# Reworking a minibinder for an Aeromonas DUF4426 protein

The target is a DUF4426 domain-containing protein from Aeromonas.

Target sequence: MRAWLGALLGMMLALPSQAEQVKEVGPWNVHYSAFASSFLTPEVATQYQVERSRYNGVINIAVQDKQGVSQTVGIVGEARNLTGTVRTLTFREVKEGKAIYYLAELPYRNEDTYRISLTLMGNGKQWPLEFQHTFYVE

Starting binder: SVEEEIEAIVSIGREAARKIREGKGEEVDKLLDEMEVETKKFAKKYDVNYYEVYLFFLILVHQ

Predicted structure:
Amino acid sequence: MRAWLGALLGMMLALPSQAEQVKEVGPWNVHYSAFASSFLTPEVATQYQVERSRYNGVINIAVQDKQGVSQTVGIVGEARNLTGTVRTLTFREVKEGKAIYYLAELPYRNEDTYRISLTLMGNGKQWPLEFQHTFYVE
Amino acid sequence: SVEEEIEAIVSIGREAARKIREGKGEEVDKLLDEMEVETKKFAKKYDVNYYEVYLFFLILVHQ
């Protein structure tokens, strides 16, 4: 593969989308998403040791510098739903090509709305990141 | 263009997400199979890691 194509793909997170799932956090742009684990194909779920289930979700975090280069960070956090259930998020670092992703599993019930509260750590500093997601059971 | 190819693939995933919200989960597997096929074609065409691209597209799907 030509190196510039790989770098181009890494920078495509800046494509004009209507998404609000990117936050500027200090020296970083942090892309975050939450989705049902069924969005991972069986092959991908096996690769990352994620249990595919209509009751299991995935939190995916990608941290990049301002040039779109993936960064290694520490991540800790929790998810709290509207009924007061609190779940600790355990993130696994996965490196694929030039990308670095952080994946955590999050069990849910239909129409569970979670507030996800993360602390990102790097360069001797830490930064909060919060977002909300509602899961649905098919 | 590459952007158009990406949006076409991501649109498949967004349709699957809509089907889940609508309670039409039985239609989701075909859409995800289609997304898988198209993502593998994209990864081969541009000589990039399939898993890297798949996870990236899921970020775009759920934005």

Every structure and every effect on binding here is computed rather than measured, based on how a model judges the predicted interface.

## 1. E36Y

E36Y is predicted to impair binding severely. In the binder's second helix, E36 rests against target T41, close to the like charge of target E43. Tyrosine keeps the T41 contact and removes that repulsion, but target E43 loses both its salt bridge to binder K40 and its hydrogen bond to binder Y51. Those losses may outweigh the relief, and the starting design remains the incumbent, the best so far.

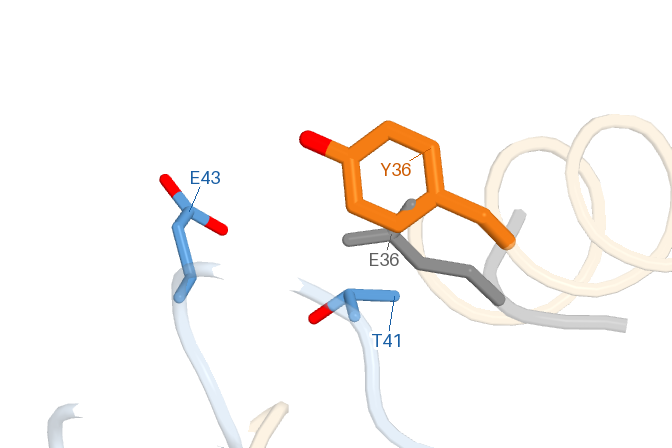
E36Y beside target T41 and E43, with the old side chain in gray, the new one in orange and target residues in blue. Dashes in these pictures mark polar contacts in a single prediction; the discussion ignores those that don't recur across predictions.

## 2. E7K, F42Q, Y51I and E52D

Given E7K, F42Q, Y51I and E52D, predicted binding drops. On the binder's third helix, isoleucine cannot make tyrosine's hydrogen bond to target E43, while the shorter D52 gains a hydrogen bond to target Y101 but leaves E96. Binder Q42 meets target W4, and K7 finds no lasting partner. The blame cannot be divided among them, and all four are discarded.

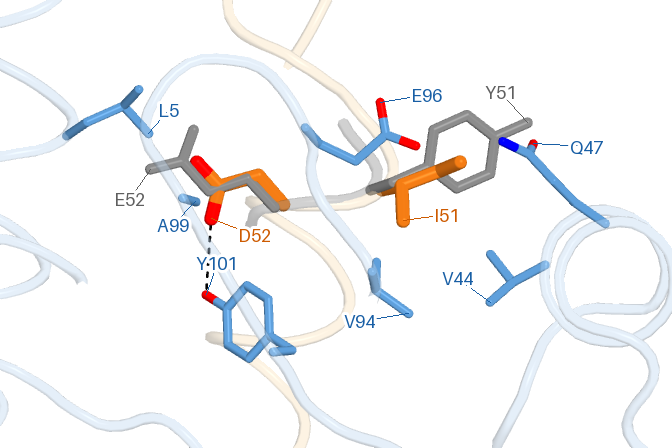
Y51I and E52D among target V44, Q47, E96, A99 and Y101.

## 3. D47N

The modelled complex bearing D47N is likely about as tight as the incumbent's. This binder loop residue only grazes target M1 as aspartate and has no stable contact as asparagine, so its charge seems to matter little. D47 stays.

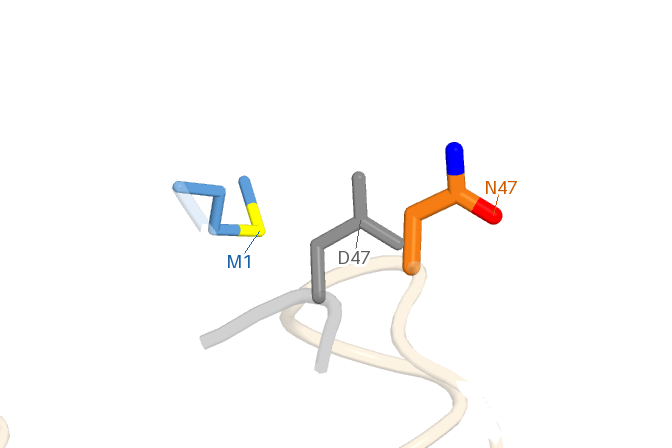
D47N near target M1.

## 4. E3M

Predicted binding after E3M: essentially unchanged. E3, early in the binder's first helix, makes no consistent contact, and methionine merely brushes target L15. That probably buries too little nonpolar surface to count, and the substitution is not kept.

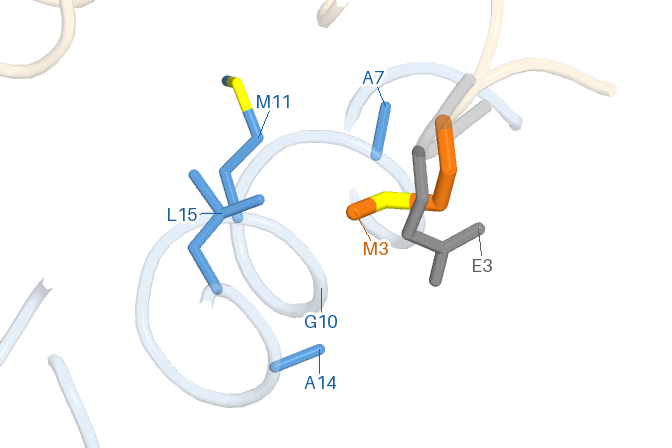
E3M with target M11, A14 and L15.

## 5. R21L, L32M, E52R and Q63L

This variant tries R21L, L32M, E52R and Q63L; binding drops sharply, per the model. The original residues are spread across the interface: binder R21 on target Y136, L32 on target F39, E52 on target E96 and A99, and Q63 on target A19 and Q21. The new binder cannot be placed reliably, so no contacts explain the drop. The incumbent stands.

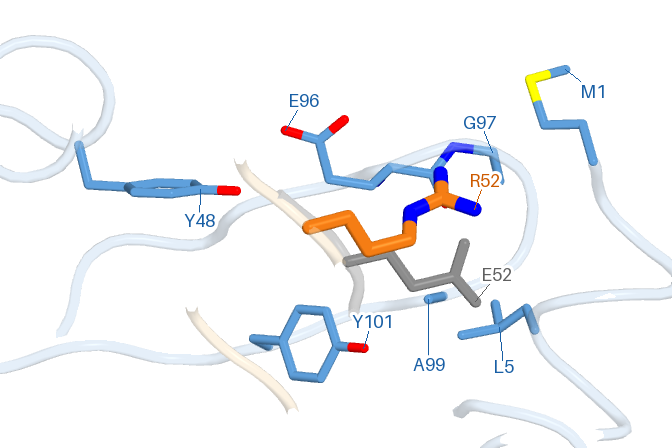
E52R with target Y48, E96, A99 and Y101.

## 6. Y51E

Y51E is predicted to improve binding. The binder's tyrosine lies against target E43, V44, Q47, Y48 and E96, whereas glutamate keeps only V44 and Q47. Adding an acid near two target glutamates is no obvious help, and some bonds to target E96 and Y101 disappear. However, binder Y50 gains a hydrogen bond to target T41 and binder L58 reaches target L40, so removing the ring may let the third helix settle better. This variant becomes the incumbent.

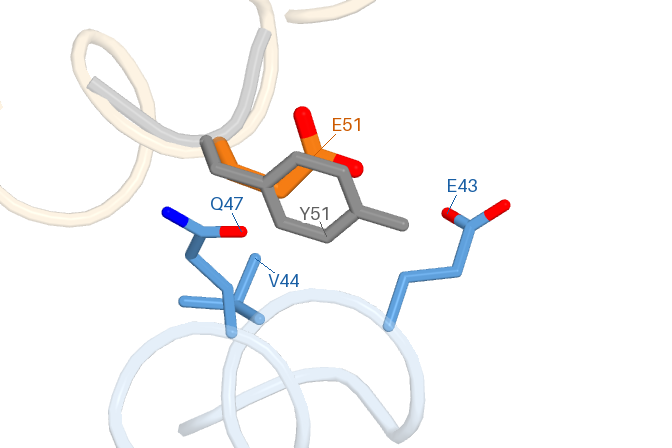
Y51E beside target E43, V44 and Q47, with the old binder laid onto the new pose.

## 7. L32W

With L32W, modelled binding falls steeply. Leucine in the binder's second helix sits against the ring of target F39; with tryptophan, the model finds no dependable arrangement for the complex. The larger side chain may simply not fit, and L32 is retained.

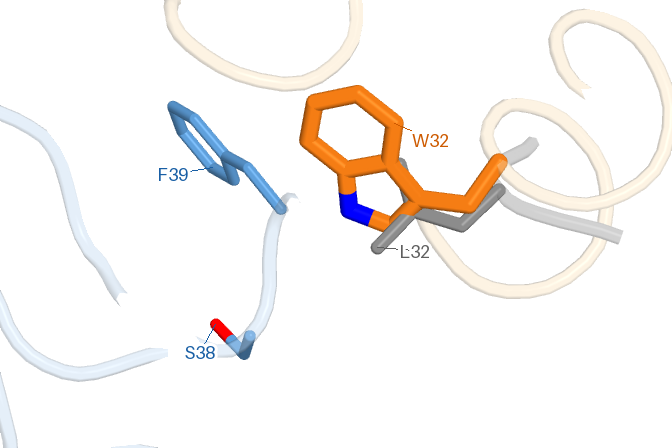
L32W next to target S38 and F39.

## 8. I6F, L32A, K40H and Y50F

The complex carrying I6F, L32A, K40H and Y50F is expected to be far looser than the incumbent's. Beforehand, binder I6 touches target L8, L32 covers target F39, K40 pairs with target E43, and Y50 hydrogen bonds to target T41. The new geometry is too uncertain to read. Losing leucine's bulk, lysine's charge or tyrosine's hydroxyl could each hurt, and none of the substitutions is kept.

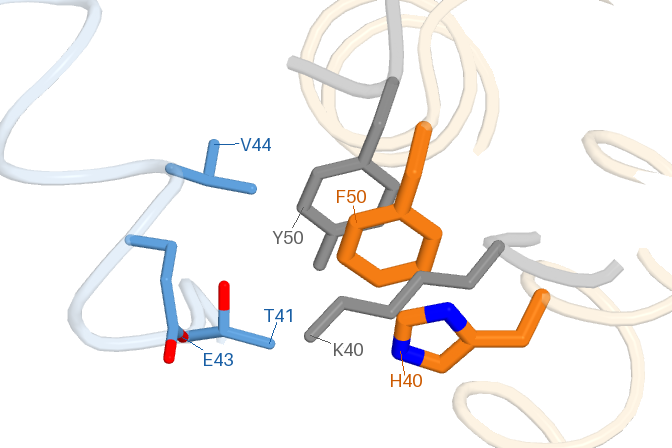
Y50F and K40H with target T41, E43 and V44.

## 9. Y50N, E51S, E52N and Y54Q

Expected binding after Y50N, E51S, E52N and Y54Q: greatly reduced. These smaller polar residues on the third helix do form hydrogen bonds, to target Q47, Y48 and the T41 backbone. But binder N50 hardly reaches target V44, Q54 lacks tyrosine's bond to the target F39 backbone, and binder K40 loses its salt bridge. The new bonds may be poor compensation for two aromatic rings. The incumbent is unchanged.

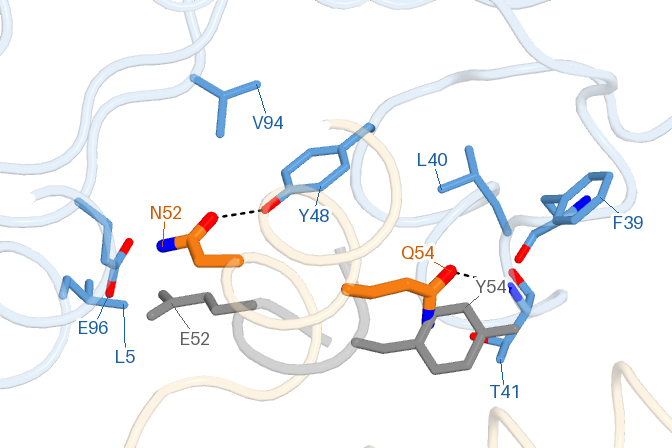
Y54Q and E52N among target F39, L40, T41, Y48 and E96.

## 10. E51F

Next comes E51F; binding drops, according to the model. Phenylalanine adds target E43 and E96 to glutamate's contacts with V44 and Q47, but binder Y54 and L58 both lose target L40. As with the original tyrosine, a ring here seems to gain local contact at the expense of packing further along the helix. E51 stays.

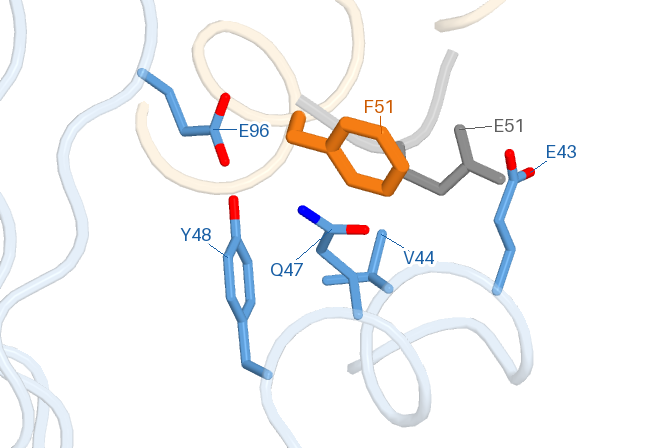
E51F with target E43, V44, Q47, Y48 and E96.

## 11. A16Y

A16Y is expected to weaken binding. Both side chains contact target F39 from the binder's first helix. With tyrosine, however, binder A17 and I20 lose that ring while binder M35 and V61 pick it up. The extra bulk appears to rearrange a fit that alanine accommodates, and the variant is set aside.

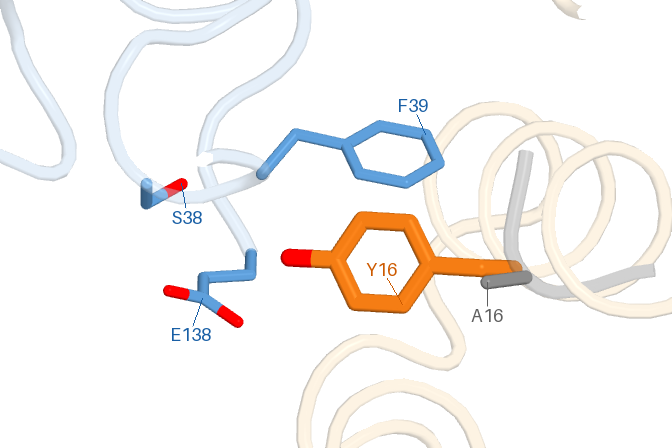
A16Y beside target S38, F39 and E138.

## 12. Y46L

Given Y46L, computed binding drops a long way. At the end of the binder's second helix, a backbone hydrogen bond to target R2 gives way to packing against target W4. Binder Y50 also loses target T41 and V44, and binder E51 comes near the like charge of target E96. The damage may therefore be largely indirect. Y46 remains.

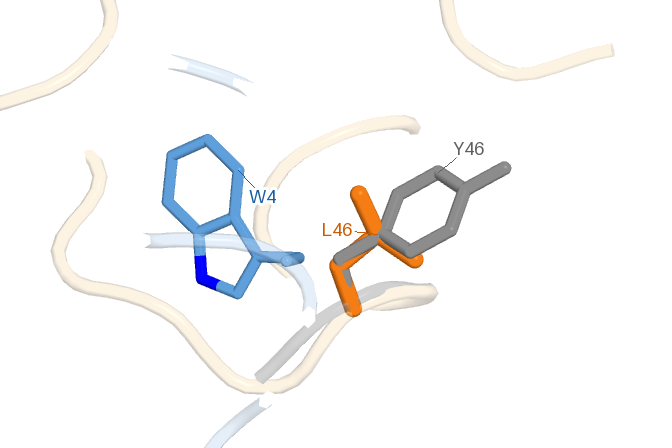
Y46L near target W4, with the old binder laid onto the new pose.

## 13. V2M

With V2M, the predicted complex is likely no tighter or looser than before. Valine at the binder's tip skims target W4 and L8; the longer methionine settles against W4, and binder F56 gains target L8. This extra nonpolar contact brings no clear benefit, so V2 stays.

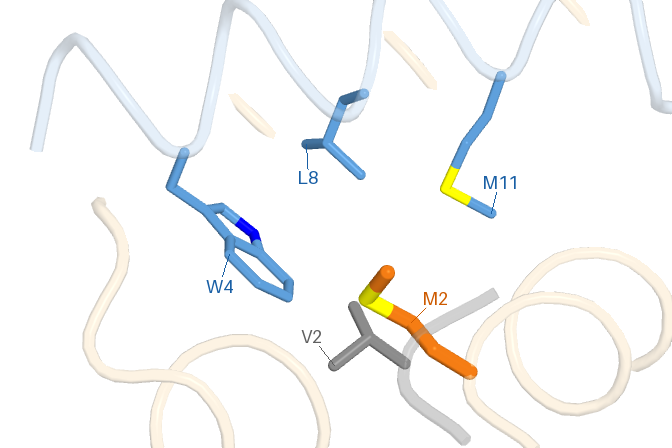
V2M with target W4, L8 and M11.

## 14. E52M

Predicted binding after E52M: reduced. Binder E52 sits against the similarly charged target E96. Methionine removes the repulsion and also reaches target L5, Y48, V94, A99 and Y101, which looks attractive locally. Meanwhile, binder E51 approaches the negative charge of target E43 and binder L58 loses target L40, possibly outweighing the gain. The substitution is dropped.

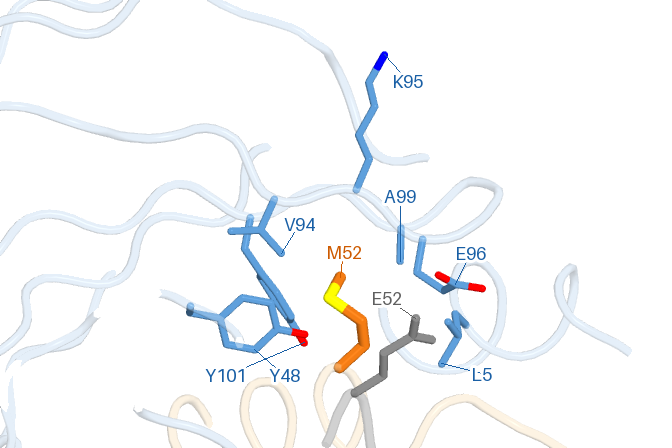
E52M among target Y48, V94, E96, A99 and Y101.

## 15. G13A, V28L, V48Y and I59L

This variant combines G13A, V28L, V48Y and I59L; binding falls heavily in the model. Binder A13, like glycine, only brushes target F39, while L28 closes on target E138, binder Y48 adds target W4, and L59 adds target H31 and A62. Yet the whole binder shifts, taking its H62 off target F35 and F39 and its L58 off target L40. Losing that hydrophobic patch is a plausible cause, though no single substitution can be blamed. The incumbent holds.

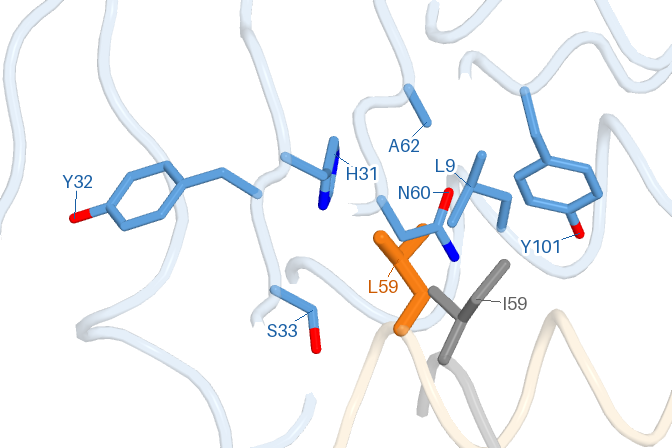
I59L with target H31, N60, A62 and Y101.

## 16. E52D

E52D alone is predicted to impair binding. Aspartate gains hydrogen bonds to target Q47 and Y48 but, like glutamate, leaves a negative charge against target E96. The contacts do not explain why the shorter acid fares worse, and E52 is kept.

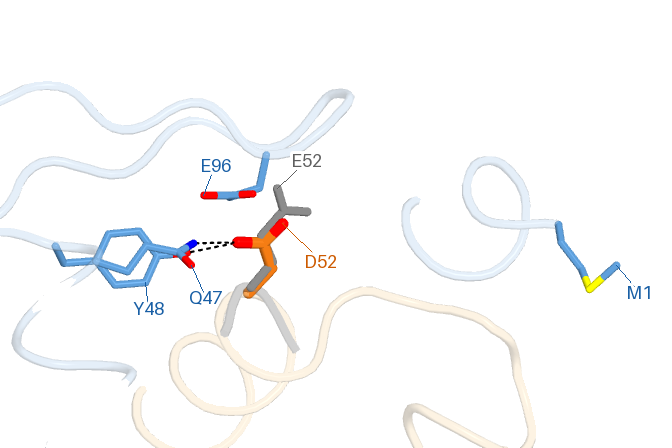
E52D beside target Q47, Y48 and E96.

## 17. L32E

With L32E, predicted binding plunges. The binder gives up leucine's packing against target F39 and puts an acid near target E138; binder Y50 also loses its bond to target T41. Alongside the tryptophan result, this suggests that position 32 needs a nonpolar side chain of moderate size. Leucine stays.

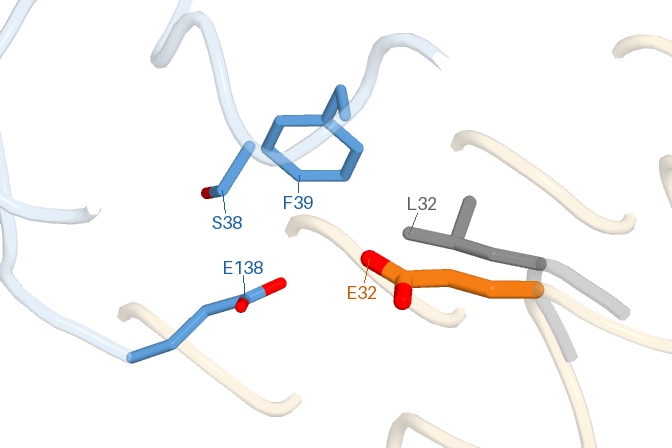
L32E with target S38, F39 and E138.

## 18. L58I

The complex bearing L58I is predicted to be tighter than the incumbent's. Both isomers contact target F35, F39 and L40 from the binder's third helix, so the partners alone do not explain the gain. Isoleucine branches closer to the backbone and may match this hydrophobic surface more snugly. L58I joins Y51E in the new incumbent.

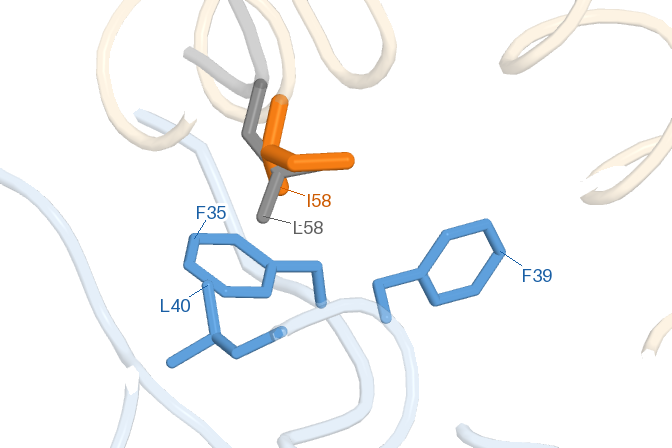
L58I against target F35, F39 and L40.

## 19. S11A, I20A, E52F and F56T

Modelled binding after S11A, I20A, E52F and F56T: improved. Binder F52 gives up a salt bridge to target R2 but ends the repulsion with target E96, laying its ring across V94, E96, A99 and Y101 on the target's strands. At binder position 56, threonine trades packing on target L8, L9 and M12 for a hydrogen bond to target Y101.

Binder A20 keeps target F39 while releasing Y136 and E138, and position 11 has no regular contact either way. The new fit around target Y101 is a plausible source of the gain, but methionine at 52 reached similar partners and fared worse, so the credit belongs to the group. All four are carried forward.

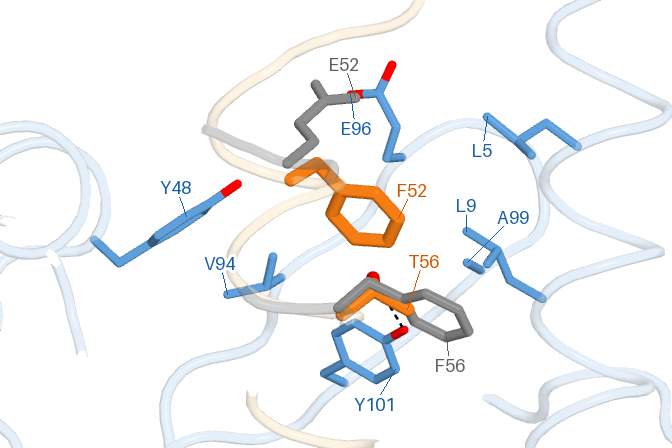
E52F and F56T among target Y48, V94, E96, A99 and Y101.

## The resulting binder

The best design carries S11A, I20A, Y51E, E52F, F56T and L58I. It is predicted to bind far better than the starting design, with a confidently modelled interface.

Final sequence: SVEEEIEAIVAIGREAARKAREGKGEEVDKLLDEMEVETKKFAKKYDVNYEFVYLTFIILVHQ

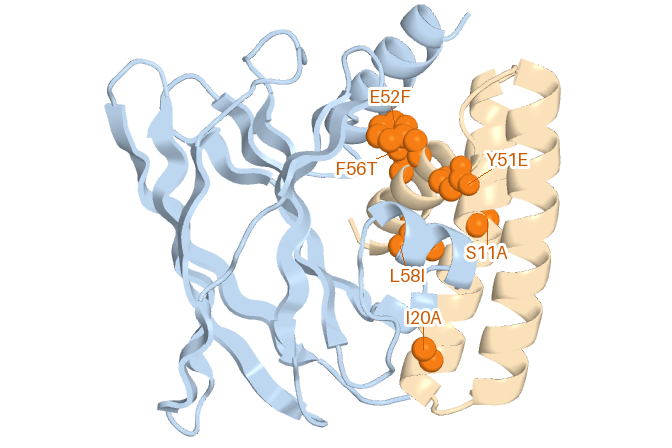
The whole final complex, with the target in pale blue, the binder in pale orange and side chains that differ from the start as orange spheres.

## What this target wants from a binder

The predictions favor closely fitted nonpolar side chains around target F35, F39 and L40: isoleucine at binder position 58, leucine at 32 and a small alanine at 16, supported by binder Y54 and H62. Around target T41, E43 and V44, they favor keeping binder E36, Y50 and the salt-bridging K40. At binder position 51, glutamate does better than either aromatic residue tried, and at 46 tyrosine does much better than leucine.

Against the target strands bearing V94, E96 and Y101, the preferred design offers an aromatic F52 and a hydrogen-bonding T56, with nonpolar L55 and I59 alongside. The evidence for F52 and T56 comes only from a combined variant.

The predictions argue against bulky rings at binder positions 16, 32, 36 and 51, an acid at 32, and wholesale replacement of the third helix's tyrosines and their neighbors with small polar residues. Extra contacts alone are a poor guide: several variants gain them while slipping off target F39 or L40, and are predicted to bind more weakly.